Q: The target is a LemA family protein from Comamonadaceae.

Target sequence: MRSRSLVLLLLVLLSGCGYRDFQQLDAERQAAWAALTPLYQQRTALLTNLLTASRPLPGIDPAQLVRLAEARVQAIALPATPALPEDAALLQRHTAAQAALGAALAPVLQAARRAPGLQPLSGQFDGLENRITVARKRYELATQRYNSLVDSFPSSLTARVLGLGPRPILGDPQP

Starting minibinder: RLLEILKRRKSAILIIIEQRFQRKAKKIVEEAAKSGGSSEEVEEAIEKLEKLVKELQDQKRIIEK

A model of the two together, with the target as the first chain:
Amino acid sequence: MRSRSLVLLLLVLLSGCGYRDFQQLDAERQAAWAALTPLYQQRTALLTNLLTASRPLPGIDPAQLVRLAEARVQAIALPATPALPEDAALLQRHTAAQAALGAALAPVLQAARRAPGLQPLSGQFDGLENRITVARKRYELATQRYNSLVDSFPSSLTARVLGLGPRPILGDPQP
Amino acid sequence: RLLEILKRRKSAILIIIEQRFQRKAKKIVEEAAKSGGSSEEVEEAIEKLEKLVKELQDQKRIIEK
Repeated sequence: MRSRSLVLLLLVLLSGCGYRDFQQLDAERQAAWAALTPLYQQRTALLTNLLTASRPLPGIDPAQLVRLAEARVQAIALPATPALPEDAALLQRHTAAQAALGAALAPVLQAARRAPGLQPLSGQFDGLENRITVARKRYELATQRYNSLVDSFPSSLTARVLGLGPRPILGDPQP
Repeated sequence: RLLEILKRRKSAILIIIEQRFQRKAKKIVEEAAKSGGSSEEVEEAIEKLEKLVKELQDQKRIIEK
């Protein structure tokens, strides 16, 4: 039995190489969330323009505008604060609210693309949706990397000693 | 630290506000649907929902300072 080899391995892990990786990946996760926050705010702010401009158009279903206006309320009610991704339940509800907003937005944007006066506005939403998609993926990747260290030997021993647990993922959107 | 306790209180307040405003928004939509969804009722519903957004933003500003 080579208990001295195990002790030396644990000492190498505890000498800090694993701790710095956890700290860096958690910082990357928080930075990705900070980048995502203003994009969600821009989307909900830009909806005022879309709702106003879409009302007189004959190609847009009025019920879809009501659903979009409601989804905007739901999304704003749970703001993207710096602390929100530390609470799994709040993060899941926030993700679901933002996904429901995106789902309500899609048919209105589809109709807006057919309206000549709304093409610049629908283009702004397209660019914003692409940026949201990229920022969400950046958050997911950083969180997955962090959680892999929490769950994978040998860094899992460092996580247990330091009391570090997995960080909440964005989760599946639910209507 | 005190920071952890303050973060938990802020989260609880945000949940209460979220649930209240979700119920208000859902009620506005249900009232418009029960009335048959005429264009006048749709416009009124959207106006109420936009007022609700303003009220929500005002309450959030108070909490966040």

A: Every structure and effect on binding here is computed by a predictive model, not measured.

Q: The first step is E50K/L52F, in the binder's second helix. Glu50 grazes the target's Leu51, and Leu52 its Val73. What happens?

A: The variant is predicted to bind far worse, so the starting design remains the template. The model cannot place it reliably, leaving no contacts to show whether the charge reversal or the bulky ring is responsible.

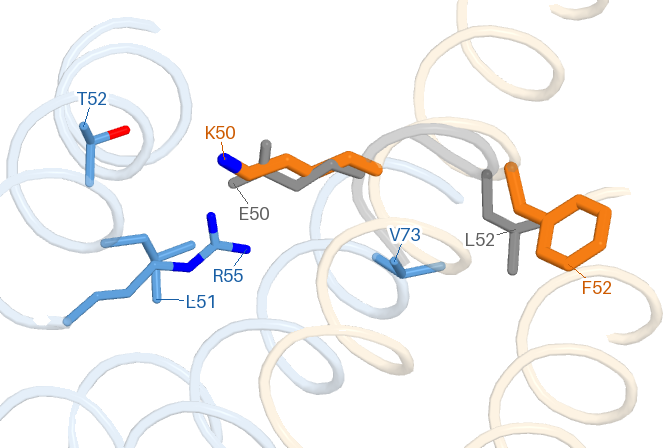
E50K/L52F overlaid on the template's pose near target Leu51, Arg55 and Val73, with old side chains gray, new ones orange and target residues blue. Throughout, dashed lines are the polar contacts of just the one model drawn; the description keeps to bonds found in a majority of the models.

Q: What about E18L/Q22H/K26V/I46V? In the first helix, Glu18 forms a salt bridge with target Arg93, Gln22 hydrogen-bonds to target Gln74, and Lys26 skims target Glu70. In the second, Ile46 rests on the target's Arg55, Leu65 and Val66.

A: This is inferior by the score, and its placement is uncertain. Losing Gln22's amide may contribute, but the edits cannot be separated.

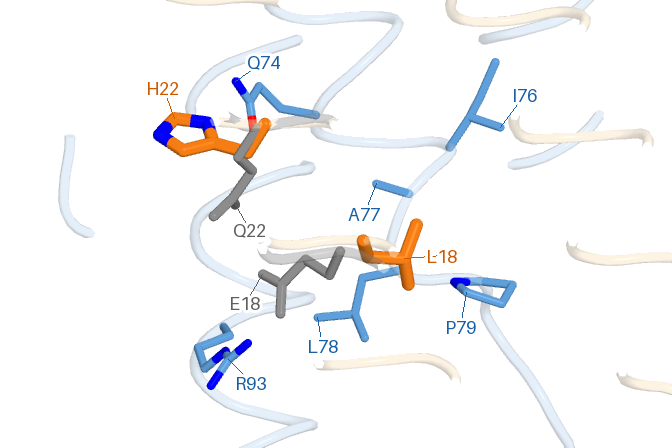
E18L/Q22H overlaid on the template's pose near target Gln74, Ala77, Leu78 and Arg93.

Q: Next is V29N/V53D. Val29 lies against the target's Val66 and Glu70, and Val53 against its Val73 and Ile76.

A: The pair is predicted to destabilize the complex greatly, with no dependable pose. Polar groups shed water at a cost, which these largely hydrophobic patches probably cannot repay.

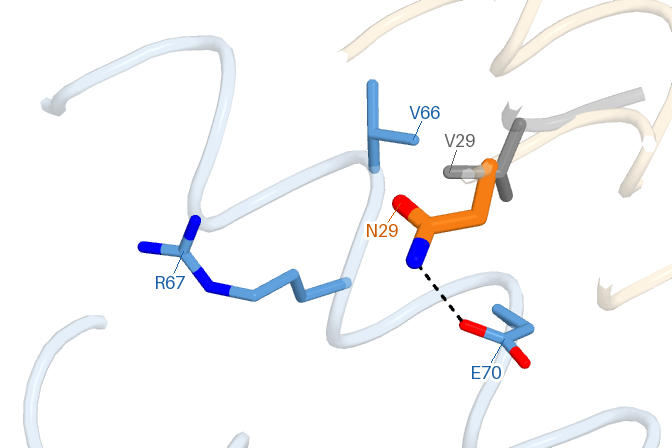
V29N beside target Val66, Arg67 and Glu70.

Q: And E18R/K60Q? Besides its salt bridge, Glu18 touches the target's Ala77 and Leu78. Lys60 hydrogen-bonds to the backbone of target Ile76 and meets target Pro79.

A: This is predicted to bind far better and becomes the template. Arg18 lies on the target's Ala77 and Pro79, while Gln60 only brushes its Ile76 and Pro79. Binder Val53 gains target Arg72, and binder Gln57 gains target Ile76. Improved packing may outweigh the lost polar bonds, though neither edit can be credited alone.

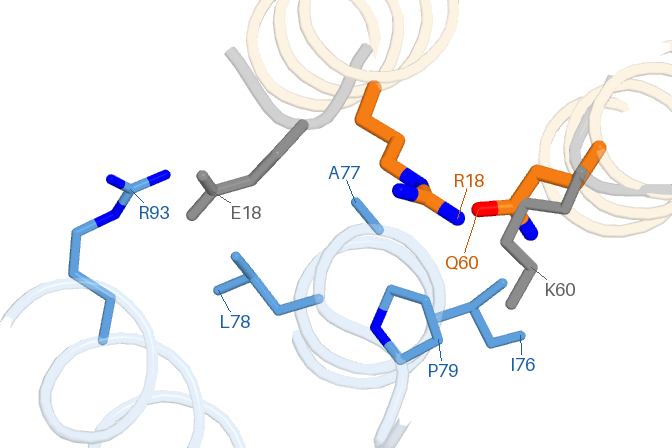
E18R/K60Q near target Ile76, Ala77, Pro79 and Arg93.

Q: How does Q22R/V29L/L56Y/Q60S fare? Gln22 bonds to target Gln74, Val29 touches target Val66 and Glu70, Leu56 covers target Ile76 and Ala77, and Gln60 makes only light contact.

A: By the score it is far inferior. Arg22 keeps a hydrogen bond to target Gln74 but loses the backbone one. Leu29 loses target Val66, Tyr56 loses target Ala77, and Ser60 has no steady partner. Although binder Phe21 gains contacts, the larger side chains seem to disturb the fit.

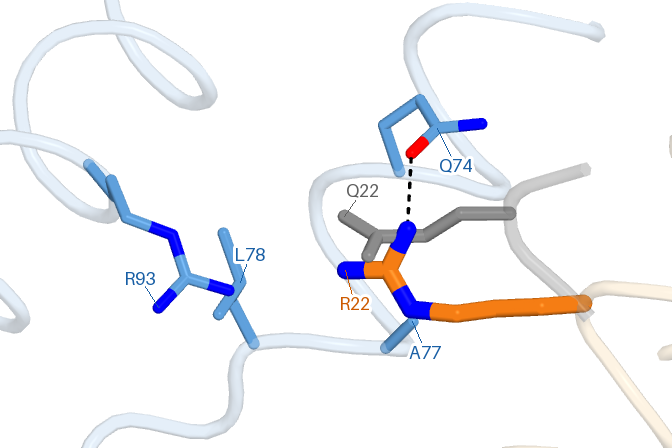
Q22R near target Gln74, Ala77, Leu78 and Arg93.

Q: Then comes Q22R/K26R/L49D/L56A. Gln22 and Lys26 face target Gln74, Leu49 sits on the target's Ala69, Glu70 and Val73, and Leu56 on its Ile76 and Ala77.

A: Predicted binding is much worse, and no trustworthy arrangement emerges. Asp49 would put a negative charge on hydrophobic surface near target Glu70, and Ala56 would give up packing. Either could contribute.

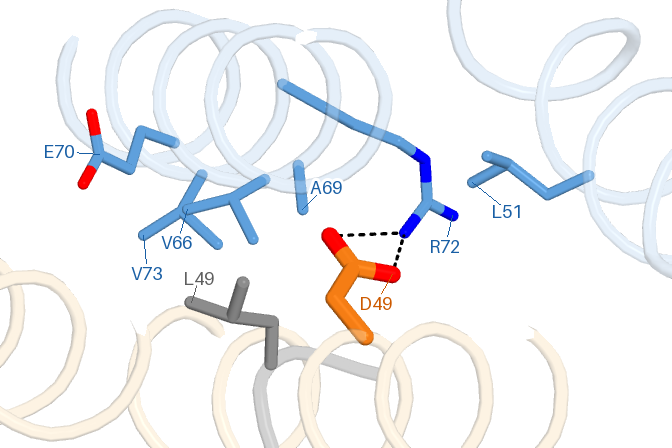
L49D near target Ala69, Glu70 and Val73.

Q: What of V42T/L49G? Val42 touches the target's Pro62 and Val66, and Leu49 spans its Ala69, Glu70 and Val73.

A: These edits are predicted to destabilize the complex. Thr42 keeps only target Pro62, and Gly49 hardly reaches target Val73. Binder Ile46 and Val53 lose contacts too. Less hydrophobic coverage is a likely cause, and glycine also tends to loosen helices.

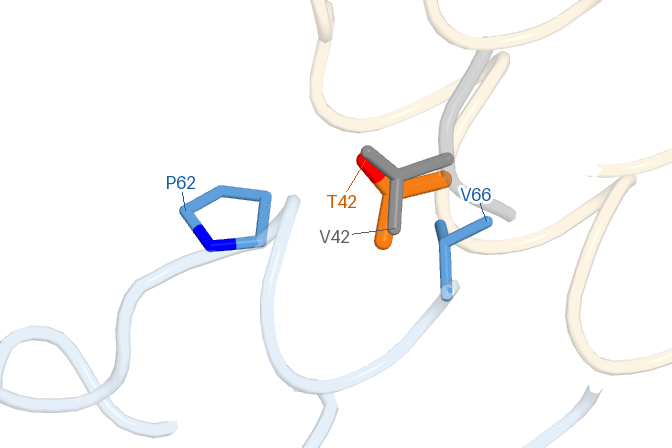
V42T beside target Pro62 and Val66.

Q: Consider Q22H/A25R/A45L/Q60D. Gln22 bonds to target Gln74, Ala25 and Ala45 sit against target Val73 and Val66 respectively, and Gln60 skims target Ile76 and Pro79.

A: It is far inferior by the score, with an unresolved binding position. The alanines may occupy spaces too tight for arginine or leucine, though the other edits cloud that reading.

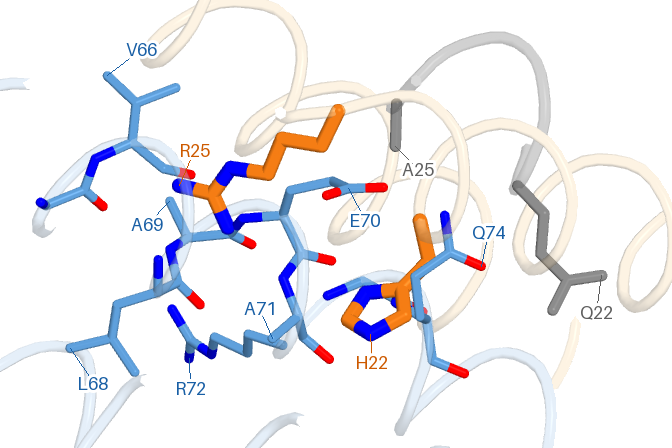
Q22H/A25R overlaid on the template's pose near target Glu70, Val73 and Gln74.

Q: What does R18A/L49V do? Arg18 lies along the target's Ala77 and Pro79, and Leu49 along its Ala69, Glu70 and Val73.

A: The model predicts much worse binding and settles on no clear pose. Both side chains get shorter, plausibly removing support from both binder helices.

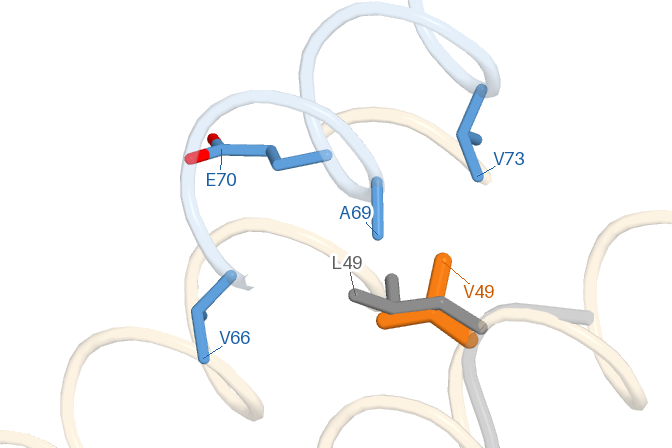
L49V near target Val66, Ala69, Glu70 and Val73.

Q: And V42I/Q60M? Val42 meets the target's Pro62 and Val66, while Gln60 brushes its Ile76 and Pro79.

A: A large destabilization of the complex is predicted. Yet Ile42 keeps the same partners and Met60 settles against target Pro79, so the contacts do not explain it.

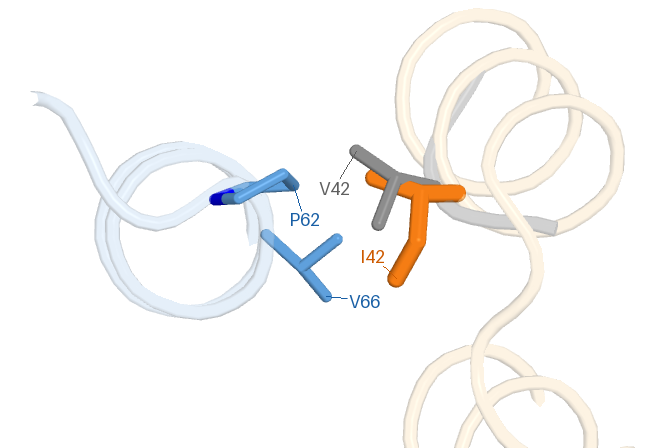
V42I beside target Pro62 and Val66.

Q: Now I46L/L49Y. Ile46 contacts the target's Arg55, Leu65 and Val66, and Leu49 its Ala69, Glu70 and Val73.

A: The result is far inferior by the score. Tyr49 keeps those partners, but Leu46 loses target Val66, as does binder Ala45, and binder Val53 loses target Val73. The altered shapes may unseat the second helix. Binder Arg18 also ends up near the like-charged target Arg93.

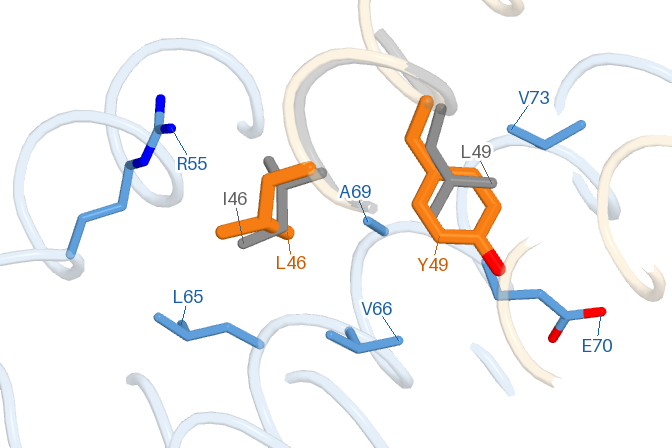
I46L/L49Y near target Arg55, Leu65, Val66, Ala69 and Val73.

Q: How about F21M/Q22M/E43R/V53K? Phe21 grazes target Val73, Gln22 bonds to target Gln74, Glu43 pairs with target Arg55, and Val53 touches the target's Arg72, Val73 and Ile76.

A: It is predicted to bind far worse. Met21 remains marginal, and Met22 adds packing but keeps only the backbone hydrogen bond. Arg43 loses the salt bridge, and Lys53 sits close to target Arg72. Positive charges probably suit this arginine-bearing surface poorly.

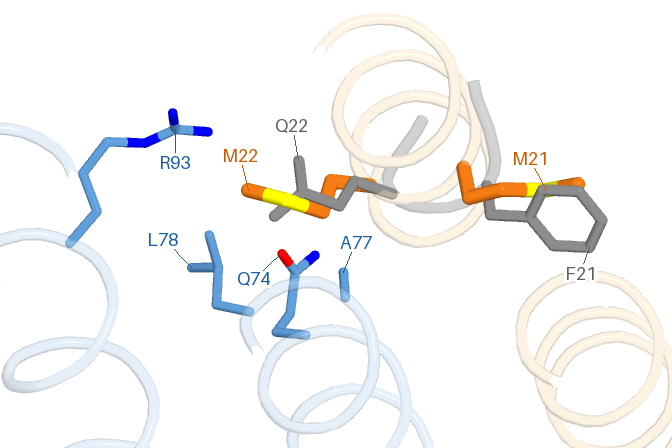
F21M/Q22M near target Gln74, Ala77, Leu78 and Arg93.

Q: Next, Q22D/V42N. Gln22 bonds to target Gln74 and touches target Ala77, while Val42 rests on target Pro62 and Val66.

A: This scores as inferior to the template. Asn42 keeps its partners, but Asp22 scarcely reaches target Gln74, and binder Arg18 shifts toward target Arg93. Aspartate is shorter than glutamine and lacks its side-chain hydrogen-bond donor, which may account for part of the loss.

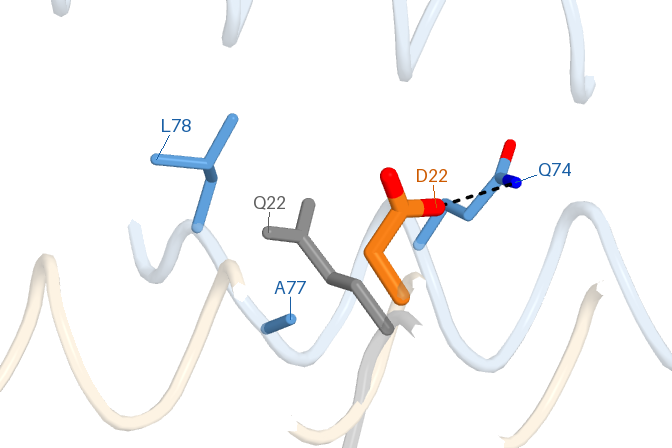
Q22D near target Gln74, Ala77 and Leu78.

Q: What follows from F21A/I62E? Phe21 only skims target Val73, and Ile62 has no lasting target contact.

A: The pair is predicted to stabilize the complex and becomes the template. Ala21 still skims target Val73 and Glu62 stays out of the interface, but binder Leu52 now rests on that valine. Removing the ring may let the helices settle differently, though Glu62 could also contribute.

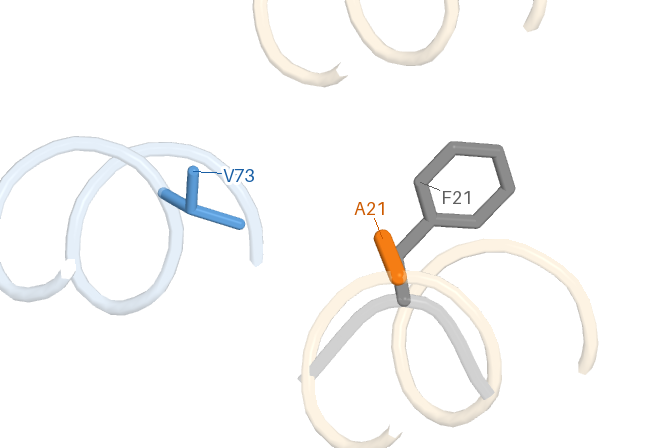
F21A beside target Val73.

Q: And S11E/V42L? Ser11 has no steady target partner, and Val42 touches target Pro62 and Val66.

A: The score is essentially unchanged, so the template stays. Glu11 finds no partner, while Leu42 additionally reaches target Ala63. Leucine appears to fit, without an evident gain in this pairing.

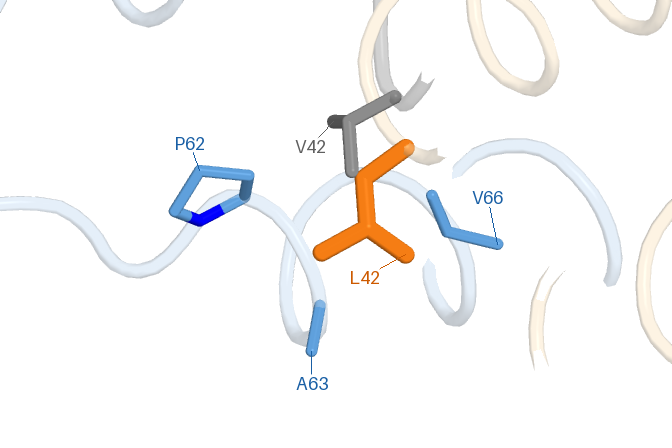
V42L beside target Pro62, Ala63 and Val66.

Q: What about K26V/L49S? Lys26 brushes the target's Glu70 and Gln74, and Leu49 now lies on its Ala69 and Glu70.

A: Binding is predicted to be far worse. Val26 remains peripheral, and Ser49 keeps only target Ala69. Despite new contacts elsewhere, binder Ile46, Val53 and Gln57 each lose a partner, suggesting that leucine helps seat the whole second helix.

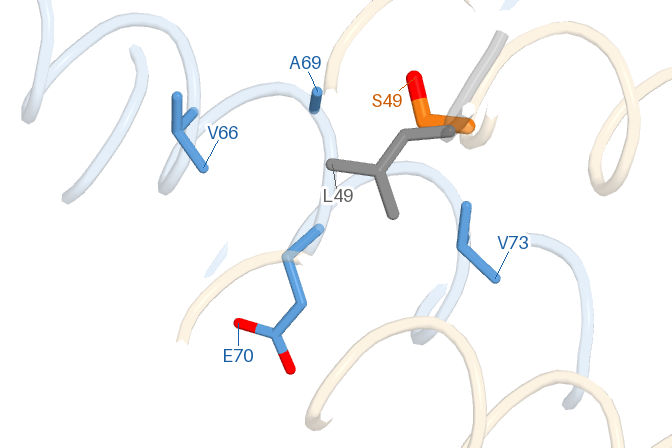
L49S near target Val66, Ala69, Glu70 and Val73.

Q: Then L2S/V42L/E50L/V53A. Leu2 makes no steady target contact, and Val42 meets target Pro62 and Val66. Glu50 grazes the target's Thr48, Leu51, Arg55 and Arg72, and Val53 lies on its Arg72, Val73 and Ile76.

A: This is superior by the score and becomes the template. Ser2 stays clear of the target, Leu42 adds target Ala63, Leu50 nestles against target Leu51, and Ala53 touches its neighbours only lightly. Since V42L brought no gain alongside S11E, the new leucine-to-leucine contact is a plausible contributor, but it is not isolated.

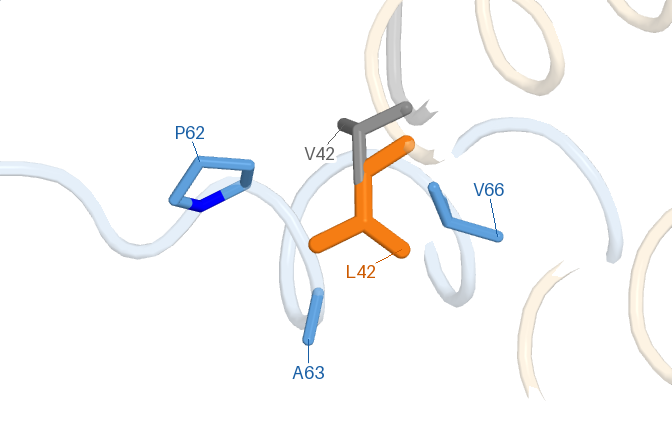
V42L beside target Pro62, Ala63 and Val66.

Q: How does I46V/Q57E do? Ile46 contacts the target's Arg55, Leu65 and Val66, and Gln57 its Ile76.

A: Predicted binding is about the same, and the template stays. Both new residues keep their partners, probably because valine preserves isoleucine's branching and glutamate preserves glutamine's length.

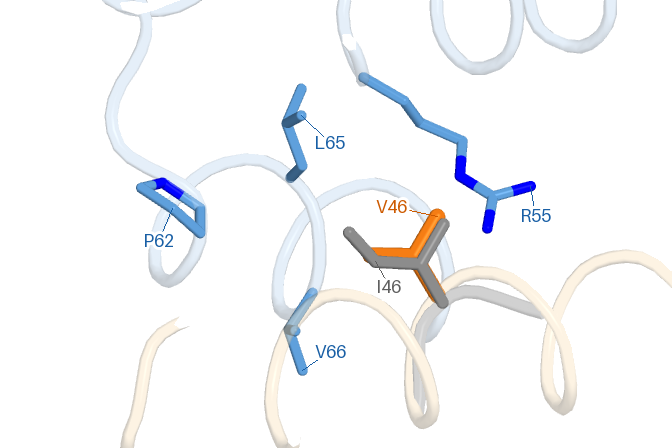
I46V near target Arg55, Pro62, Leu65 and Val66.

Q: Which design is best overall?

A: The one carrying L2S/E18R/F21A/V42L/E50L/V53A/Q60Q's predecessor change, K60Q, and I62E. It is predicted to bind far better than the start, with a confidently modelled interface.

Final sequence: RSLEILKRRKSAILIIIRQRAQRKAKKIVEEAAKSGGSSEELEEAIEKLLKLAKELQDQQREIEK

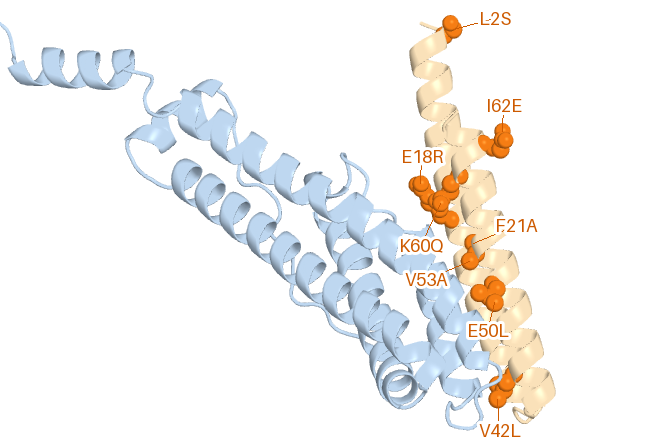
The final complex, with the target pale blue, the binder pale orange and side chains that differ from the start as orange spheres.

Q: What does this target want from a binder?

A: The predictions favor hydrophobic coverage of the target helix running from Pro62 to Ala77. The binder supplies Val29, Leu42 and isoleucine or valine at 46 around target Val66, Leu49 over target Ala69 and Glu70, Leu52 on target Val73, and Leu56 on target Ile76 and Ala77. Its Leu50 reaches across to target Leu51, and its alanines at 25 and 45 allow a close approach.

Around that core, the favored binder has Gln22 hydrogen-bonding to target Gln74, Arg18 against target Ala77 and Pro79, and Glu43 and Glu47 pairing with target Arg55.

The predictions discourage replacing binder Gln22 or Leu49, placing either charge at 53, making 43 positive, or adding bulk at 25 and 45. Every step changes several residues, so these preferences are inferences from combinations.